# Side-chain edits in a minibinder for a Bacillaceae ABM domain protein

The starting design is an 82-residue minibinder with two helices, and the model cannot place it on its target with any certainty. That target is an ABM domain-containing protein from Bacillaceae, possibly represented here by a single domain.

Target sequence: MFVVNASFETEKKFEERLKQKAKKNKTEIEEAKGNLSFECWKKDSADKVEYIFVSKWEEKQFFQAWISREEHVNEHKEANKKKTKAFSEAMEIKKTLRFYEAVEEDILS

Starting binder: GKYDGMSLDELEWAIDDAEMILIFYGSELARAKHELKYSGSSARRAKARRQIPRFTRYIGFFSRRERMLLAARKRAKKRAAQ

All structures and binding outcomes described here are computed predictions, and none comes from an experiment. Each mutant carries edits to the binder and is compared with the parent sequence, the best design up to that point.

## 1. p.Asp17His

The edit p.Asp17His replaces an acidic residue in helix 1, whose contacts cannot be assigned in the uncertain starting pose. The mutant is more likely to bind, by the model, and becomes the parent sequence. His17 hydrogen-bonds to the backbone of target Ile67, plausibly because histidine offers a donor that aspartate lacks.

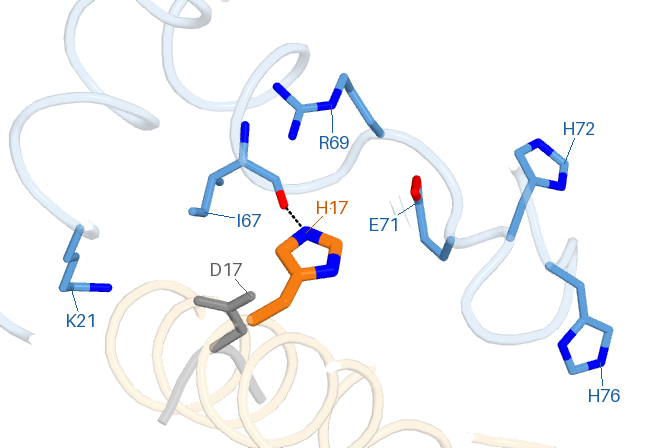
The site of p.Asp17His, with the old side chain gray, the new one orange, and target residues including Ile67, Glu71 and His72 blue. In every panel, a dashed line is a polar contact in that particular model; the description keeps to bonds found in a majority of the models.

## 2. p.Trp13His and p.Lys77Leu

Binder Trp13 lies against target Lys21 and Lys24, while Lys77, in helix 2, grazes target Ser88 and Glu89. With histidine and leucine in their places, the modelled interface improves, and both edits are kept. The binder shifts, leaving His13 against target Lys24 and Leu77 against target Ala90. The new nonpolar contact may help, but neither edit can be credited separately.

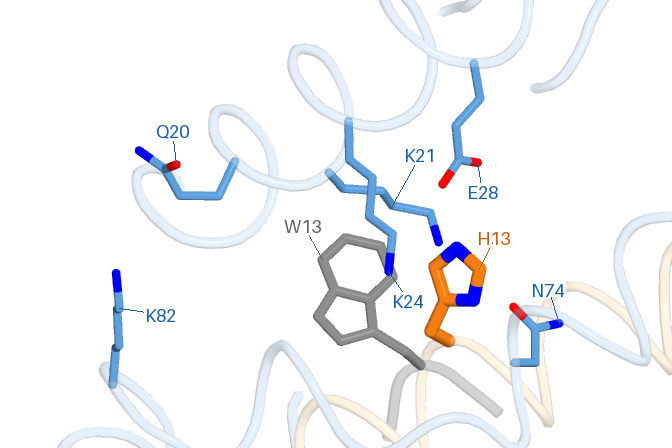
The edit p.Trp13His, with target Lys21, Lys24 and Glu28.

## 3. p.Phe24Ile

Isoleucine replaces Phe24, a helix 1 residue nestled among target Lys60, Phe63, Gln64 and Phe99. The predicted effect is negative, so phenylalanine stays. Ile24 meets target Phe63, Ile67 and Leu97, and binder Tyr25 loses its hydrogen bond to target Gln64. A compact branched chain probably cannot span this broad patch as the ring does.

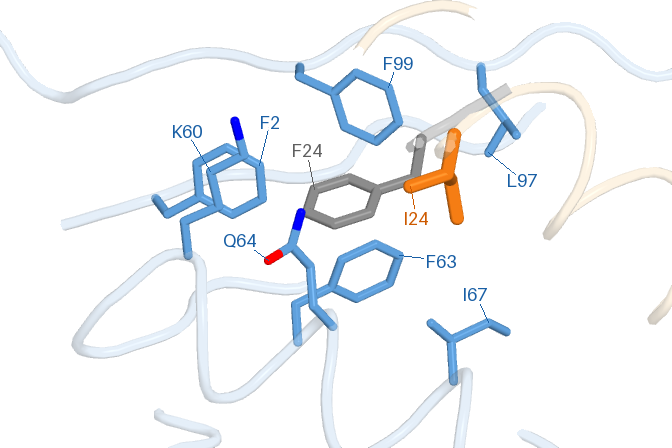
The edit p.Phe24Ile amid target Lys60, Phe63, Gln64, Ile67, Leu97 and Phe99.

## 4. p.Ile23Thr

Binder Ile23, here changed to threonine, rests on the target's strand residues Leu97 and Phe99. The mutant is a better predicted binder and is carried forward. Thr23 keeps both partners as the pose shifts, and binder Asp16 loses its packing against target Lys95. These contacts do not explain the gain.

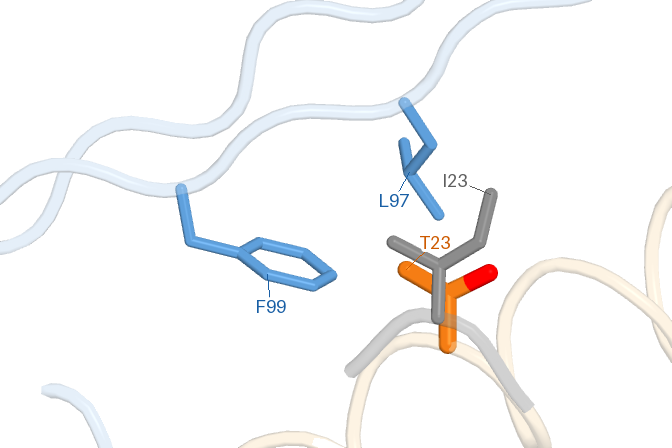
The edit p.Ile23Thr beside target Leu97 and Phe99.

## 5. p.Asp16Tyr and p.Tyr25Leu

Both edits fall in helix 1, where Asp16 forms salt bridges with target Lys21 and Lys95, and Tyr25 hydrogen-bonds to target Gln64 and Ser68. The modelled interface deteriorates, and the pair is dropped. In a shifted pose, Tyr16 contacts target Phe8, Lys21 and Asn25, hydrogen-bonding to the last, while Leu25 only brushes target Gln64. Lost charge pairing, reduced contact at position 25, or both could be responsible.

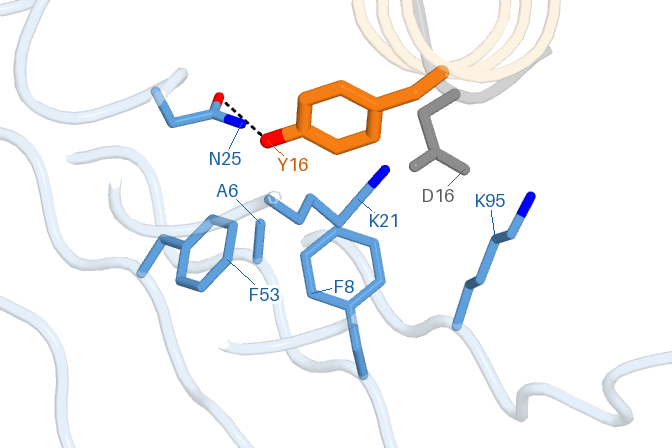
The edit p.Asp16Tyr, with target Phe8, Lys21, Asn25 and Lys95.

## 6. p.His13Phe and p.His17Asp

This mutant replaces two binder histidines: His13 leans on target Lys24, and His17 engages target His72 and the Ile67 backbone. It is far less likely to bind, by the model, and the parent sequence stands. The pose moves, placing Phe13 against target Lys21 and Asp17 near target Glu70. The lost backbone bond probably matters, and repulsion between the carboxylates may add to the cost.

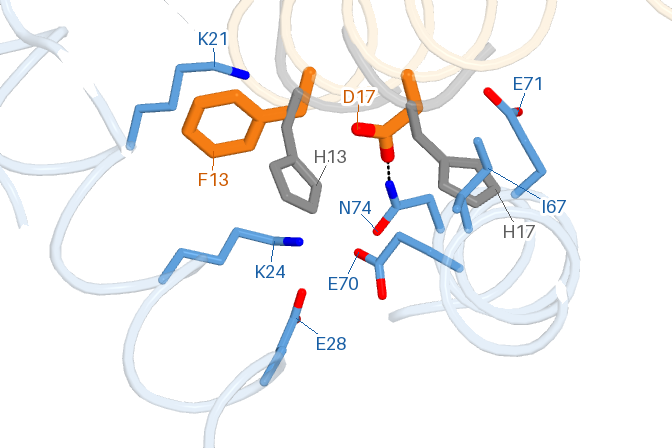
The edits p.His13Phe and p.His17Asp, with target Lys21, Lys24, Ile67 and Glu70.

## 7. p.Asp16Leu

Here binder Asp16, the partner of target Lys21 and Lys95, is changed alone. The edit is predicted to be deleterious and is not kept. Leu16 contacts target Ile93, and the repositioned binder forms salt bridges from Asp9 to target Lys21 and from Glu12 to target Arg17. These apparently do not compensate, suggesting that the lysine pair is best served by an acid at position 16.

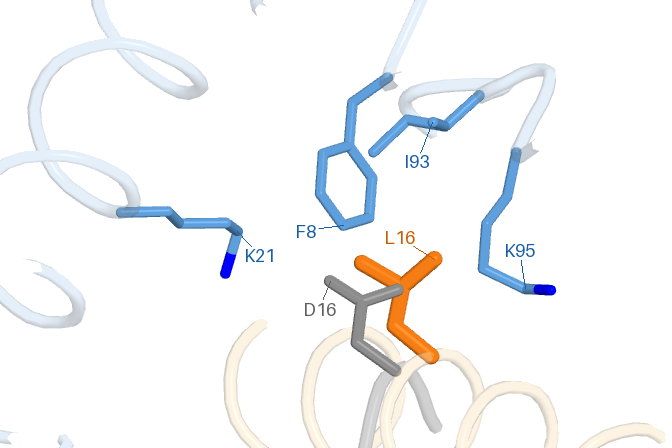
The edit p.Asp16Leu among target Phe8, Lys21, Ile93 and Lys95.

## 8. p.Ala14Val

Valine replaces Ala14, a helix 1 residue with no lasting target contact. The result is a poorer predicted binder, and alanine is retained. Val14 also lacks a partner, so the contacts offer no explanation, although valine's lower helix propensity is a possible cause.

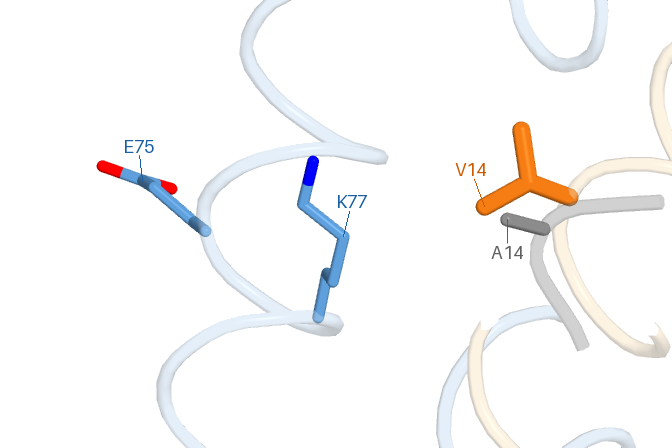
The edit p.Ala14Val, with target Glu75 and Lys77.

## 9. p.Arg65Leu

In helix 2, leucine takes the place of Arg65, which just reaches target His72 and Val73. The predicted effect is negative, leaving the parent sequence unchanged. Leu65 makes no persistent contact. A long cationic chain may better suit this target loop, which carries the acidic Glu70 and Glu71.

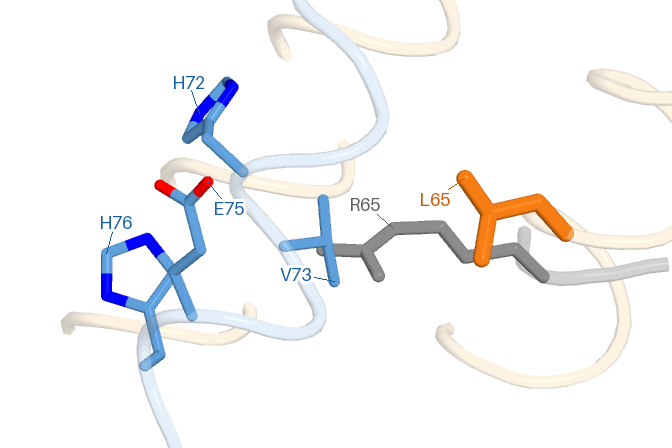
The edit p.Arg65Leu, with target His72, Val73, Glu75 and His76.

## 10. p.Glu28Asp

This edit shortens binder Glu28, which both lies along target Lys60 and pairs with its charge. The mutant is less likely to bind, by the model, and is set aside. Asp28 keeps the salt bridge without the packing, and the pose shifts, separating binder His17 from target His72 and breaking the bond from binder Tyr25 to target Ser68. Reach seems to matter as well as charge.

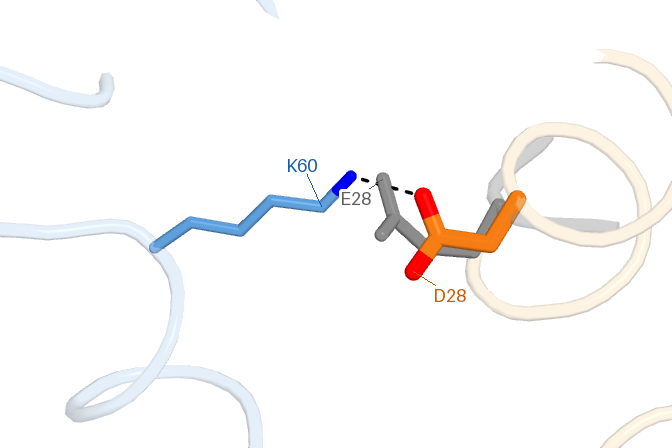
The edit p.Glu28Asp beside target Lys60.

## 11. p.Ser7Thr and p.His17Asp

Ser7, in a binder loop, skims target Thr84 and Lys85, while binder His17 contacts target His72 and the Ile67 backbone. With threonine and aspartate substituted, the modelled interface deteriorates sharply, and neither edit is kept. Thr7 has no stable partner, and Asp17 lies against target His72, hydrogen-bonding to it. Both mutants that restore Asp17 lose the backbone bond, making that the likeliest shared cause.

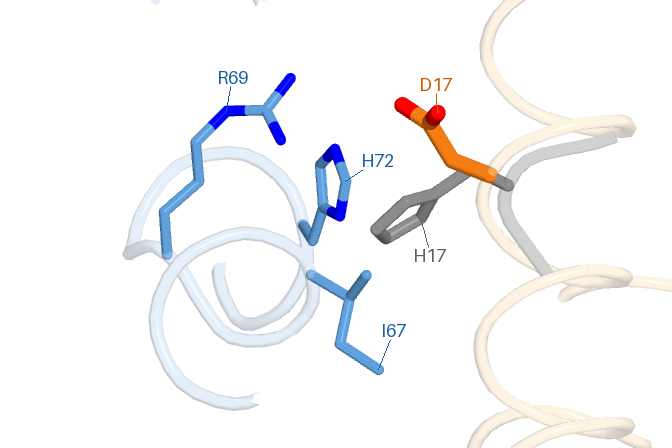
The edit p.His17Asp, with target Ile67, Arg69 and His72.

## 12. p.Ile21Ala

Ile21 of helix 1, which presses on target Ile67, is trimmed to alanine. This is predicted to be beneficial and enters the parent sequence. Ala21 scarcely meets target Ile67, and binder Phe24 loses contact with that residue, but binder His17 now settles against it. Binder His13 gains a hydrogen bond to target Glu28, and binder Phe61 reaches target Glu70. Removing bulk may let neighbouring side chains seat more closely.

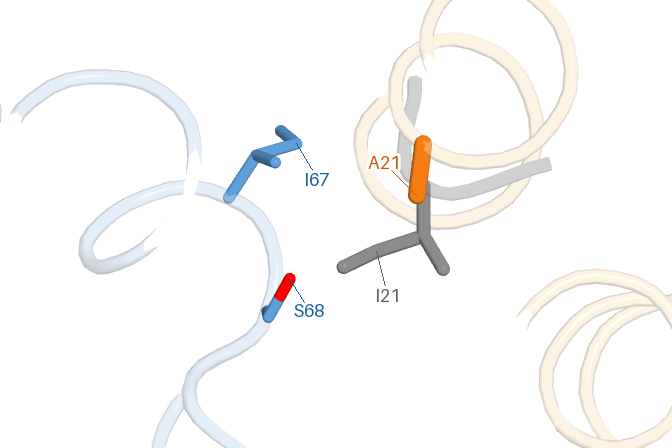
The edit p.Ile21Ala, with target Ile67 and Ser68.

## 13. p.His13Phe and p.Arg65Met

Binder His13 now touches target Lys24 and hydrogen-bonds to target Glu28, while binder Arg65 contacts target Val73 and forms a salt bridge with target Glu70. Changing them to phenylalanine and methionine gives a poorer predicted binder, which is discarded. Phe13 still lies against target Lys24 and Glu28, and Met65 against target Val73. Both polar interactions disappear, however, and either loss could account for the result.

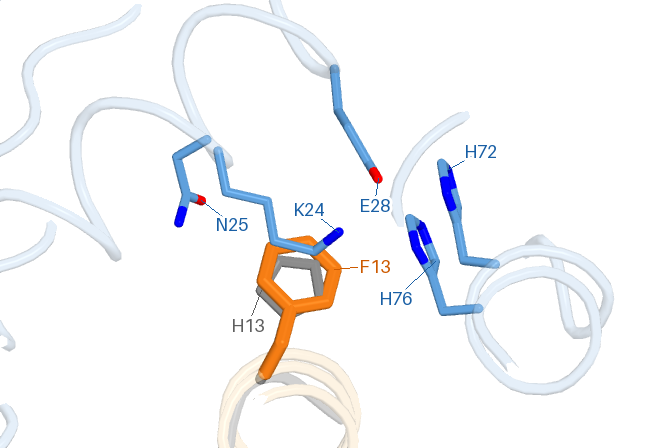
The edit p.His13Phe, with target Lys24, Asn25 and Glu28.

## 14. p.Tyr25Phe and p.Ala76Phe

Phenylalanine replaces both binder Tyr25, which hydrogen-bonds to target Gln64 and Ser68, and Ala76, a helix 2 residue without a regular partner. The predicted effect is positive, and both edits are carried forward. Phe25 lies across target Gln64, Ile67 and Ser68, whereas Phe76 only grazes target Phe87 and Ser88. Binder Leu8 and Tyr58 gain contact with target Ser88 and Ser68, respectively, although binder Arg65 loses its salt bridge. Broader packing may outweigh the lost polar bonds, but the two edits' contributions cannot be separated.

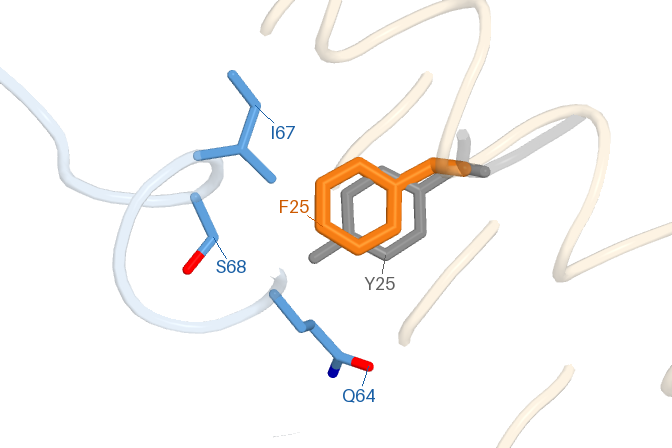
The edit p.Tyr25Phe beside target Gln64, Ile67 and Ser68.

## 15. p.Glu12Leu and p.His13Asp

These edits alter neighbours in helix 1: Glu12 pairs with target Arg17, and His13 engages target Lys24 and Glu28. Together they are predicted to be deleterious, and the parent sequence is retained. Leu12 hardly reaches target Arg17 and Met91, while Asp13 forms salt bridges with target Lys21 and Lys24. The new charge pairs may not repay the losses, which include binder Leu77's contact with target Ala90.

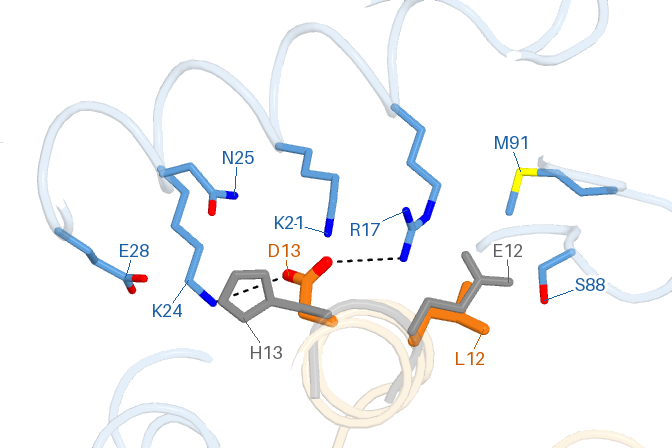
The edits p.Glu12Leu and p.His13Asp, with target Arg17, Lys21, Lys24, Glu28 and Met91.

## 16. p.Arg65Lys and p.Lys78Ala

In helix 2, Arg65 now lightly touches target Glu71 and Val73, and Lys78 has no consistent target contact. Replacing them with lysine and alanine is predicted to be roughly neutral, so the parent sequence stays. Lys65 brushes target Glu70, and Ala78 finds no partner. The result fits a preference for positive charge at position 65, though the paired edit leaves this uncertain.

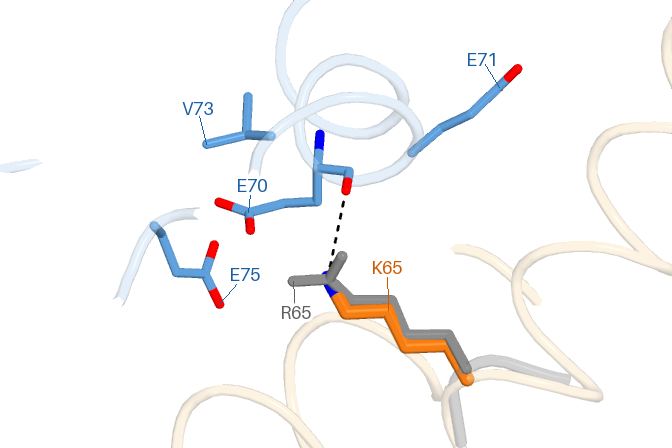
The edit p.Arg65Lys, with target Glu70, Glu71 and Val73.

## The resulting design and the target's preferences

The best design is mutant 14, a far better predicted binder than the start, with a confidently modelled interface. It carries p.Trp13His, p.Asp17His, p.Ile21Ala, p.Ile23Thr, p.Tyr25Phe, p.Ala76Phe and p.Lys77Leu.

Final binder: GKYDGMSLDELEHAIDHAEMALTFFGSELARAKHELKYSGSSARRAKARRQIPRFTRYIGFFSRRERMLLAARKRFLKRAAQ

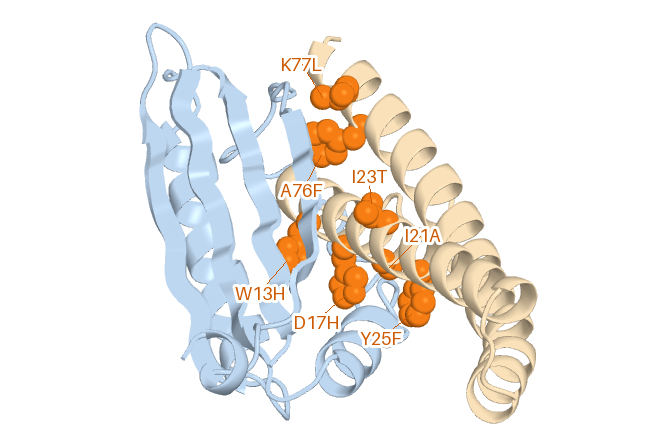
The whole final complex, with the target pale blue, the binder pale orange, and side chains that differ from the start as orange spheres.

The predictions favor an interface carried by helix 1, with a largely nonpolar core. Binder Met20, Thr23, Phe24 and Phe25 cover a target patch that includes Phe63, Gln64, Ile67, Leu97 and Phe99. An aromatic ring is preferred at position 24, threonine over isoleucine at 23, and a small side chain at 21. Histidine at 17 supplies the hydrogen bond to the target's Ile67 backbone.

Around this core, the model favors acids facing the target's basic residues: binder Asp16 between target Lys21 and Lys95, a full-length glutamate at 28 against target Lys60 and, less certainly, binder Glu12 opposite target Arg17. Helix 2 adds peripheral packing and appears to suit a positive charge at 65. Binder His13, Phe25, Phe76 and Leu77 belong to the favored design, but each is supported only by paired edits.

The predictions weigh against aspartate at binder position 17 above all. They also disfavor exchanging Asp16 for a bulky uncharged residue, shortening the acid at 28, and placing isoleucine at 24, leucine at 65 or valine at 14.